# Design review: a minibinder against an Azospirillum response regulator

Target sequence: MRTVPTICVVDDDENVRDSLDSLLRSVGMKVCTFPSAEDFISYTGRTDCLITDLNMDGMDGLDLQAALRQRGCTFPIILMTAFPTPVVRNRSLDLGASAFLTKPLDPEDLLNSVESAVEPSSH

Starting binder sequence: NSEEEVRRILEKVERLRERFRRGEVSSRRVRRILEFRLNQAYRYMPDAEELREFLEEAAEEYPD

Computed backbone of the complex, before any changes:
């Protein structure tokens, strides 16, 4: 029996946080949501995957990814943005993002990315 | 363009409904996927009122 994964979501839009919370819970995941990168950095609970918006006031999603990498965090990070560019995509992947998703999010692509990120590599 | 994006979304919704009819996905998951698409459409497609109305009605067809 495996533990239920905890998915953390950072986005300054309450509608996005609530939508992702509802969708991810529907597939059996625990969800914690945060309106800012700073709030997530203060969180000390379990994180099995982080989904973060890229474009936020204050600390943005690339800043958050870099800060977590510097702290030695190993959990998968998925970035999402309404304004994808090849430069930003490549930088997020170079920093070790598990996926880079474009808004408006396709919910089936999102679920596949999260499930793949938290799936144990057993065999 | 937004017309092509609307068409892509409608095609994905129809494929999702087919998966439900084949028993490959639960009613609850269909509803939550459709509600998610609706919320994204409000955020990113403010001129696509007919799509949003369609998604809202479609989600109500699938009990939680």
């Amino acid at each position: 029996m495996r533990t239920v994964p905890t998915i953390c979501v950072v986005d300054d839009d309450e509608n996005v946080r609530d939508s992702l919370d509802s969708l991810l819970r529907s597939v059996g995941m625990k969800v914690c949501t945060f309106p800012s990168a700073e709030d997530f950095i203060s969180y000390t609970g379990r994180t099995d995957c982080l989904i973060t918006d890229l474009n936020m006031d204050g600390m943005d999603g690339l800043d958050l990814q870099a800060a977590l990498r510097q702290r030695g965090c190993t959990f998968p990070i998925i970035l999402m943005t309404a304004f994808p560019t090849p430069v930003v995509r490549n930088r997020s992947l170079d920093l070790g993002a598990s996926a880079f998703l474009t808004k408006p999010l396709d919910p089936e692509d999102l679920l596949n990315s999260v499930e793949s990120a938290v799936e144990p590599s057993s065999h | 363009n937004s017309e092509e994006e609307v068409r892509r979304i409608l095609e994905k919704v129809e494929r999702l409904r087919e998966r439900f009819r084949r028993g490959e996905v639960s009613s609850r998951r269909v509803r939550r996927i459709l509600e998610f698409r609706l919320n994204q459409a409000y955020r990113y497609m403010p001129d696509a009122e007919e799509l949003r109305e369609f998604l809202e009605e479609a989600a109500e067809e699938y009990p939680d």

The target was a response regulator transcription factor from Azospirillum, possibly a single domain of it. The site had a hydrophobic center formed by target L20, L23, L105 and P107. Target S19, S22 and S26 lined one side, acidic D106 and E108 another, and D13, K103 and P104 lay at one end.

The 64-residue binder met this surface mainly through its second helix, with F36 over the center, while its first helix reached the acidic edge. All structures and binding effects described here were computed predictions, not laboratory measurements.

## K12→R

The prediction for K12→R was essentially unchanged binding relative to the starting design. In the binder's first helix, K12 had rested against target D106 and formed a salt bridge with it. Arginine kept these contacts and also bridged to target D109. The added pairing brought no clear benefit, perhaps because exposed charges are already well solvated by water. The starting design remained the current lead.

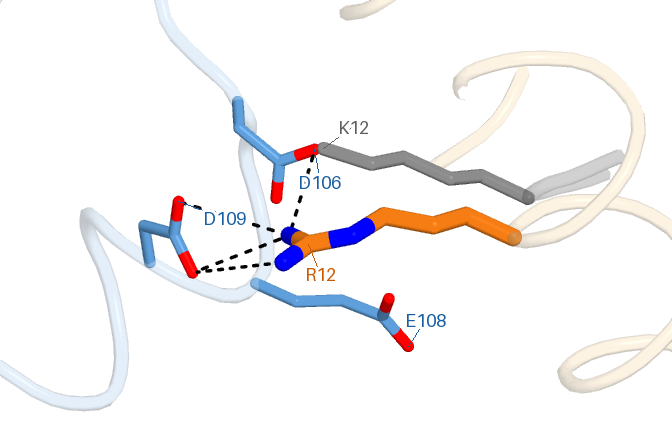
K12→R near target D106, E108 and D109, with the old side chain in gray, the new one in orange and target residues in blue. Throughout, dashed lines are the polar contacts of just the one model drawn; a bond that most other predictions lack is treated as absent in the text.

## R28→Q and F36→K

Computed against the current lead, R28→Q with F36→K was strongly negative for binding. Binder R28 had only grazed target S26, whereas F36 had nestled among target S19, L20, L23, L105 and P107. The variant could not be placed reliably on the target and was dropped. The cost of burying a charged lysine among leucines was the likelier cause, although the substitutions were not separated.

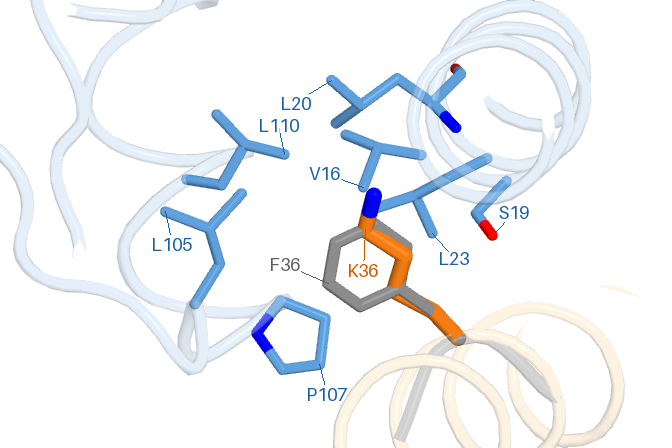
F36→K laid onto the earlier design's pose, with target V16, S19, L20, L23, L105, P107 and L110.

## K12→R, L16→A and R43→Q

With K12→R, L16→A and R43→Q, predicted binding weakened sharply. No dependable bound arrangement emerged, and the lead was retained. Binder R43 had formed a salt bridge with target D13, which neutral glutamine could not reproduce. Binder L16 had scarcely reached target E108, but may have helped hold the binder's helices together. Because K12→R alone had been tolerated, suspicion fell on the other two substitutions.

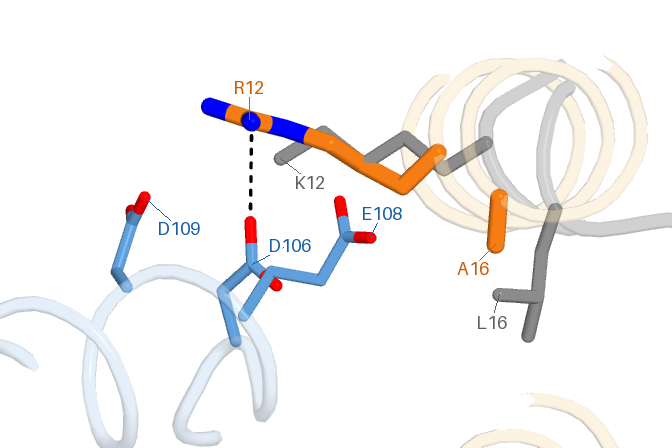
K12→R and L16→A beside target D106, E108 and D109.

## R29→E

According to the prediction, the R29→E variant bound the target better than the current lead. This charge reversal in the second helix gave up a salt bridge to target E115 for contact with target V27, and binder R32 settled against target S22. A closer fit along this edge may have outweighed the lost ion pair. Glutamate may also have eased repulsion within an arginine-rich stretch of the binder. R29→E was carried forward.

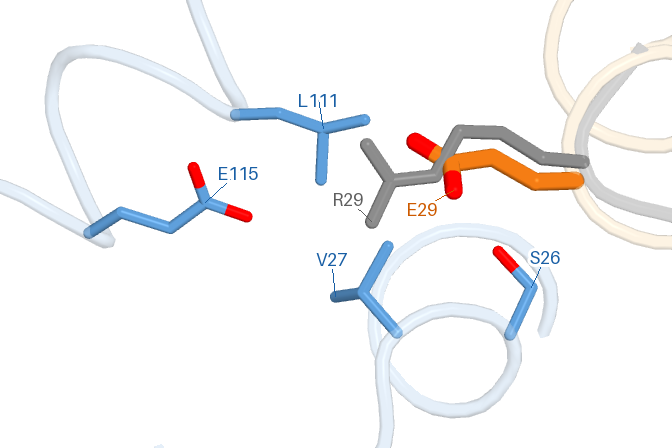
R29→E with target S26, V27, L111 and E115.

## F36→A, N39→S and Y44→I

For F36→A, N39→S and Y44→I, the modelled result was much weaker binding than the current lead. Binder F36 had covered the hydrophobic center, N39 had hydrogen-bonded to target S19, and Y44 had lain against target K103 and P104, with a hydrogen bond to the lysine. The variant had no trustworthy placement and was discarded. Shrinking all three side chains probably removed too much of the binding face, though their separate shares were unknown.

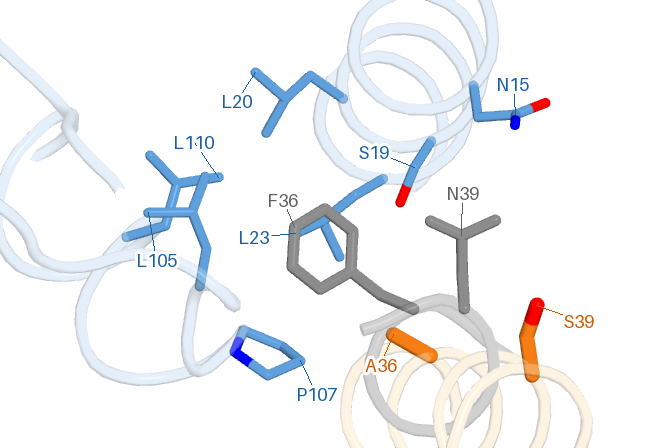
F36→A and N39→S with target N15, S19, L20, L23, L105, P107 and L110.

## R28→H and Y44→E

Set against the current lead, R28→H with Y44→E had a negative computed effect on binding. Histidine preserved the arginine's contact with target S26. Glutamate at binder position 44, however, lost target K103 and only brushed P104. The hydrogen bond from binder N39 to target S19 also disappeared, as did the packing of binder R32 against target S22 and binder Q40 against target L105. Losing the aromatic ring may have loosened the whole helix. Neither substitution was kept from this variant.

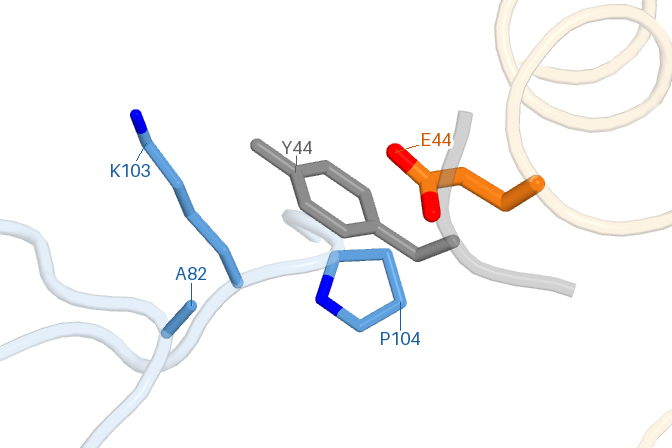
Y44→E beside target A82, K103 and P104.

## I33→R and Y42→A

With I33→R and Y42→A, predicted binding improved. Binder I33 had touched target P107, E108 and L111. Arginine gave up L111 but stayed against the others and formed a salt bridge with E108, plausibly suiting a spot where nonpolar surface met an acidic rim. Binder position 42 had no stable target contact before or after.

Elsewhere, binder N39 gained packing against target S19 and binder Y44 against target A82, while binder E29 left target V27 and binder R37 lost its bridge to target E108. Both substitutions entered the lead, with their individual contributions unresolved.

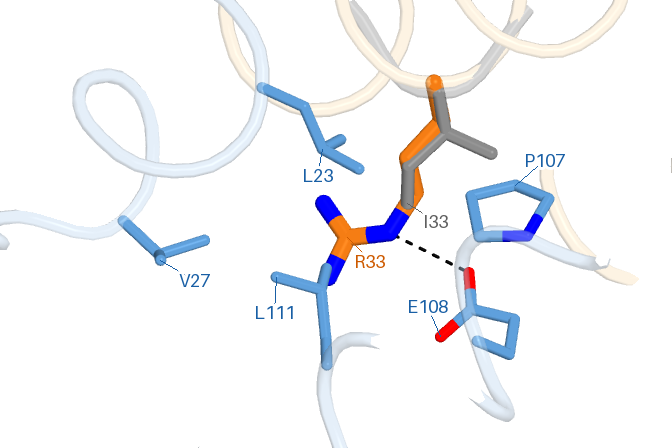
I33→R among target L23, V27, P107, E108 and L111.

## Q40→E and Y44→E

The variant carrying Q40→E and Y44→E was predicted to bind worse than the current lead. Binder E40 retained the glutamine's contacts with target P104 and L105, including the hydrogen bond to the L105 backbone. Binder E44 stayed against target K103 and P104 but lost A82 and the hydrogen bond to K103. Binder R43 gained contact with target V16 while losing its bridge to D13, and binder N39 no longer packed against target S19. The contacts pointed toward position 44 as the problem, and the pair was rejected.

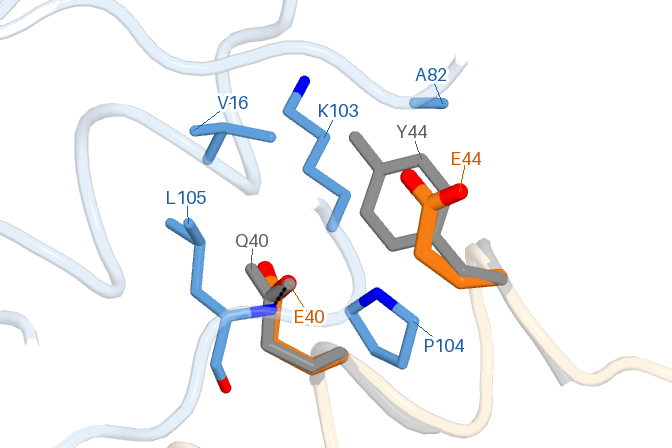
Y44→E and Q40→E with target V16, A82, K103, P104 and L105.

## Q40→E

For Q40→E alone, the prediction was binding on a par with the current lead, which stayed in place. Glutamate is close to glutamine in shape and can likewise accept a hydrogen bond, and it preserved both the fit against target P104 and L105 and the bond to the L105 backbone. This implicated Y44→E in the preceding loss, even though an acid beside target K103 might have looked attractive.

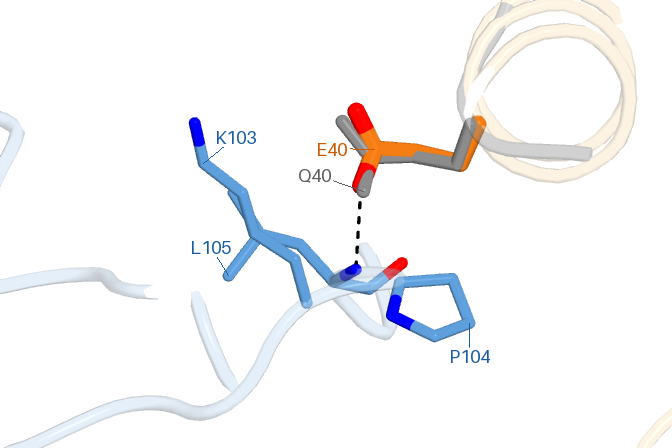
Q40→E beside target K103, P104 and L105.

## R28→D and F36→Y

The computed outcome of R28→D with F36→Y was strongly negative for binding compared with the current lead. Binder R28 had only skimmed target R25 and S26, while F36 had occupied the hydrophobic center, here reaching target L110 as well. No credible complex was obtained, and the variant was set aside. Tyrosine's hydroxyl may have lacked room or a polar partner among the leucines, although a contribution from the aspartate could not be excluded.

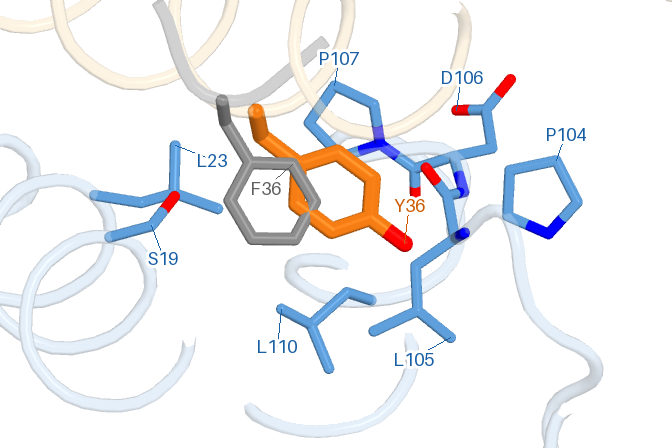
F36→Y laid onto the earlier design's pose, with target S19, L23, P104, L105, D106, P107 and L110.

## K12→R, R28→H and R32→K

With K12→R, R28→H and R32→K, modelled binding strengthened. Binder R12 again added a salt bridge to target D109 alongside that to D106. Binder H28 sat more fully against target S26 than the arginine had, and binder K32 kept target S26 while giving up S22. Since K12→R had been neutral in the starting design, the gain may have come from a better fit around target S26 or from the combination. All three were carried forward.

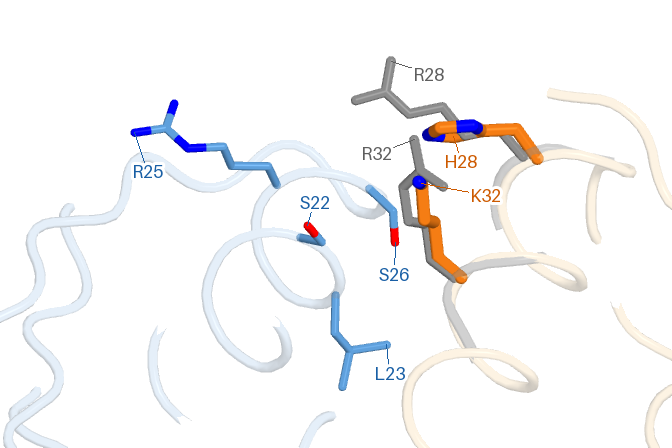
R32→K and R28→H with target S22, L23, R25 and S26.

## R37→M, Y44→E and E53→A

According to the prediction, the variant with R37→M, Y44→E and E53→A bound less well than the current lead. Methionine kept contact with target P107 but could not replace the arginine's salt bridge to target D106. Binder E44 again lost target A82 and the K103 hydrogen bond, while position 53, in the third helix, had no lasting target contact in either form.

Binder R12 also lost its bridge to target D109, binder M45 left target P104, and binder R43 came near the like charge of target K103. Several small penalties probably accumulated, and the variant was not adopted.

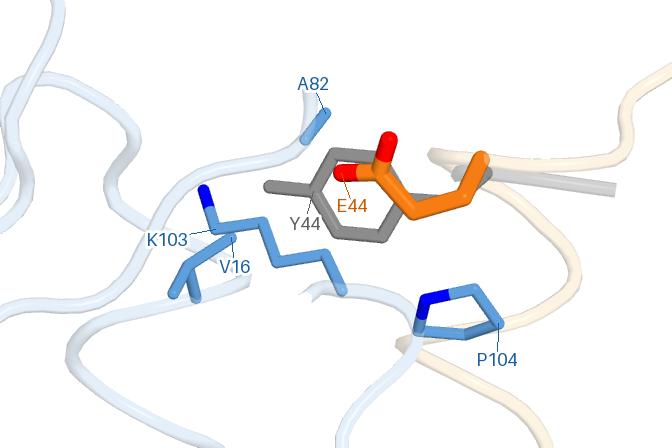
Y44→E with target V16, A82, K103 and P104.

## N1→S, V13→G and A41→V

The prediction for N1→S, V13→G and A41→V was weakened binding relative to the current lead. None of these binder positions touched the target consistently before or after, so the contacts did not explain the result. Glycine may have destabilized the first helix, or branched valine may have crowded the second. The lead was unchanged.

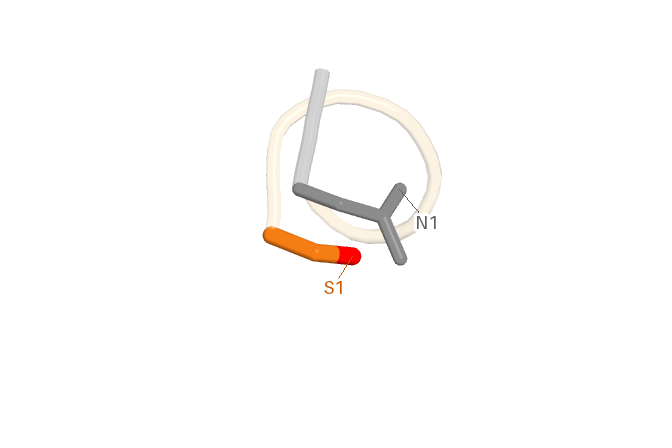
N1→S, with no target residue close enough to be drawn.

## Q40→E on the updated lead

Computed against the current lead, which now carried R12, H28 and K32, Q40→E was about flat for binding. Contact with target P104 and L105 and the hydrogen bond to the L105 backbone again survived, suggesting that shape and hydrogen bonding mattered more here than charge. Glutamine was retained.

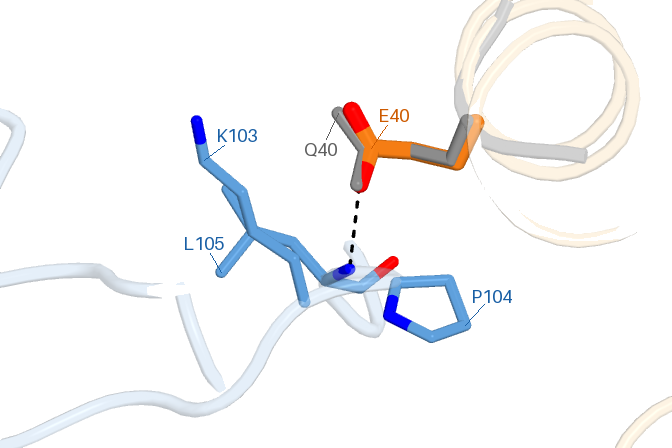
Q40→E with target K103, P104 and L105.

## Q40→E, A41→V and Y44→E

With Q40→E, A41→V and Y44→E, predicted binding weakened. Binder position 40 kept its contacts and position 41 still made no steady ones, while E44 lost target A82 and the hydrogen bond to K103. Packing shifted elsewhere: binder R33, R37 and R43 gained it against target L111, D106 and V16, respectively, and binder R12, N39 and M45 lost it against target D106, S19 and P104. The missing tyrosine was a likely cause, though valine had also appeared in an earlier unfavorable variant. None of the three was kept.

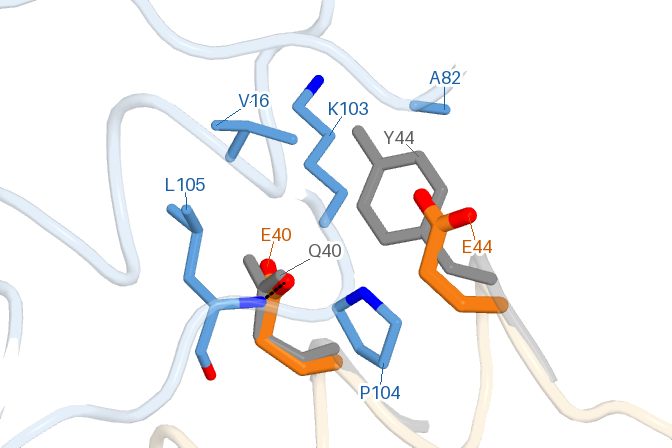
Y44→E and Q40→E near target V16, A82, K103, P104 and L105.

## N39→G and Y44→E

The variant with N39→G and Y44→E was predicted to bind far worse than the current lead. Binder N39 had hydrogen-bonded to target S19 and the backbone of target N15, whereas glycine held no stable contact. Binder E44 made only glancing contact with target A82, K103 and P104. Binder M45 also lost target P104, although binder R43 gained target V16. Removing the asparagine's hydrogen bonds and making the helix more flexible probably compounded the loss of the ring. The variant was dropped.

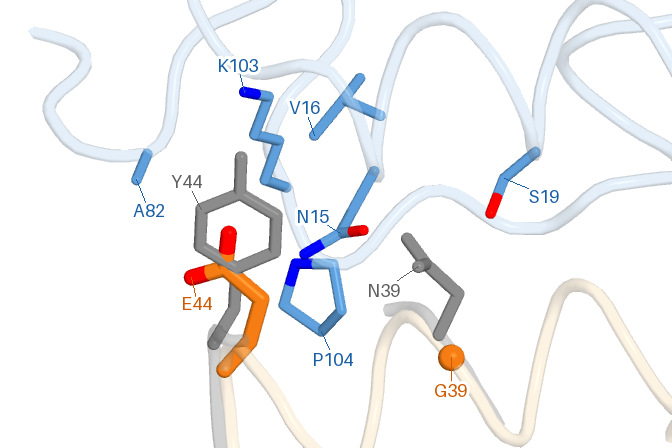
Y44→E and N39→G with target N15, V16, S19, A82, K103 and P104.

## The final design: K12→R, R28→H, R29→E, R32→K, I33→R and Y42→A

The best design carried these six substitutions. It was predicted to bind far better than the starting design, and its interface was modelled with confidence.

Final binder sequence: NSEEEVRRILERVERLRERFRRGEVSSHEVRKRLEFRLNQAARYMPDAEELREFLEEAAEEYPD

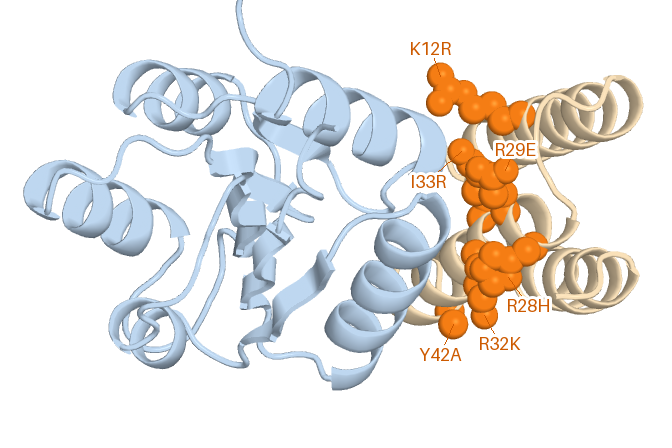
The whole final complex, with the target in pale blue, the binder in pale orange and the side chains that differ from the start as orange spheres.

## What this target wanted from a binder

The predictions favored a helix presenting phenylalanine at binder position 36 to target L20, L23, L105 and P107, and tyrosine at position 44 to target A82, K103 and P104. Between them, binder N39 supplied hydrogen bonds to target N15 and S19, and either glutamine or glutamate at position 40 engaged the backbone of target L105.

Around this center, the favored design placed arginines opposite the target's acids: binder R12 with D106 and D109, R19 and R33 with E108, R37 with D106, and R43 with D13. More salt bridges were not automatically better, since glutamate was preferred at binder position 29 despite breaking one. Binder H28 and K32 suited the edge at target S26, though they were favored only as part of a combination.

The predictions argued most consistently against replacing binder Y44 with glutamate. Variants with lysine, alanine or even tyrosine at position 36, a smaller residue at 39, or glutamine at 43 all suffered large predicted losses, always alongside other substitutions. The predictions also favored caution away from the interface, where changes that might disturb the binder's helices accompanied weaker modelled binding.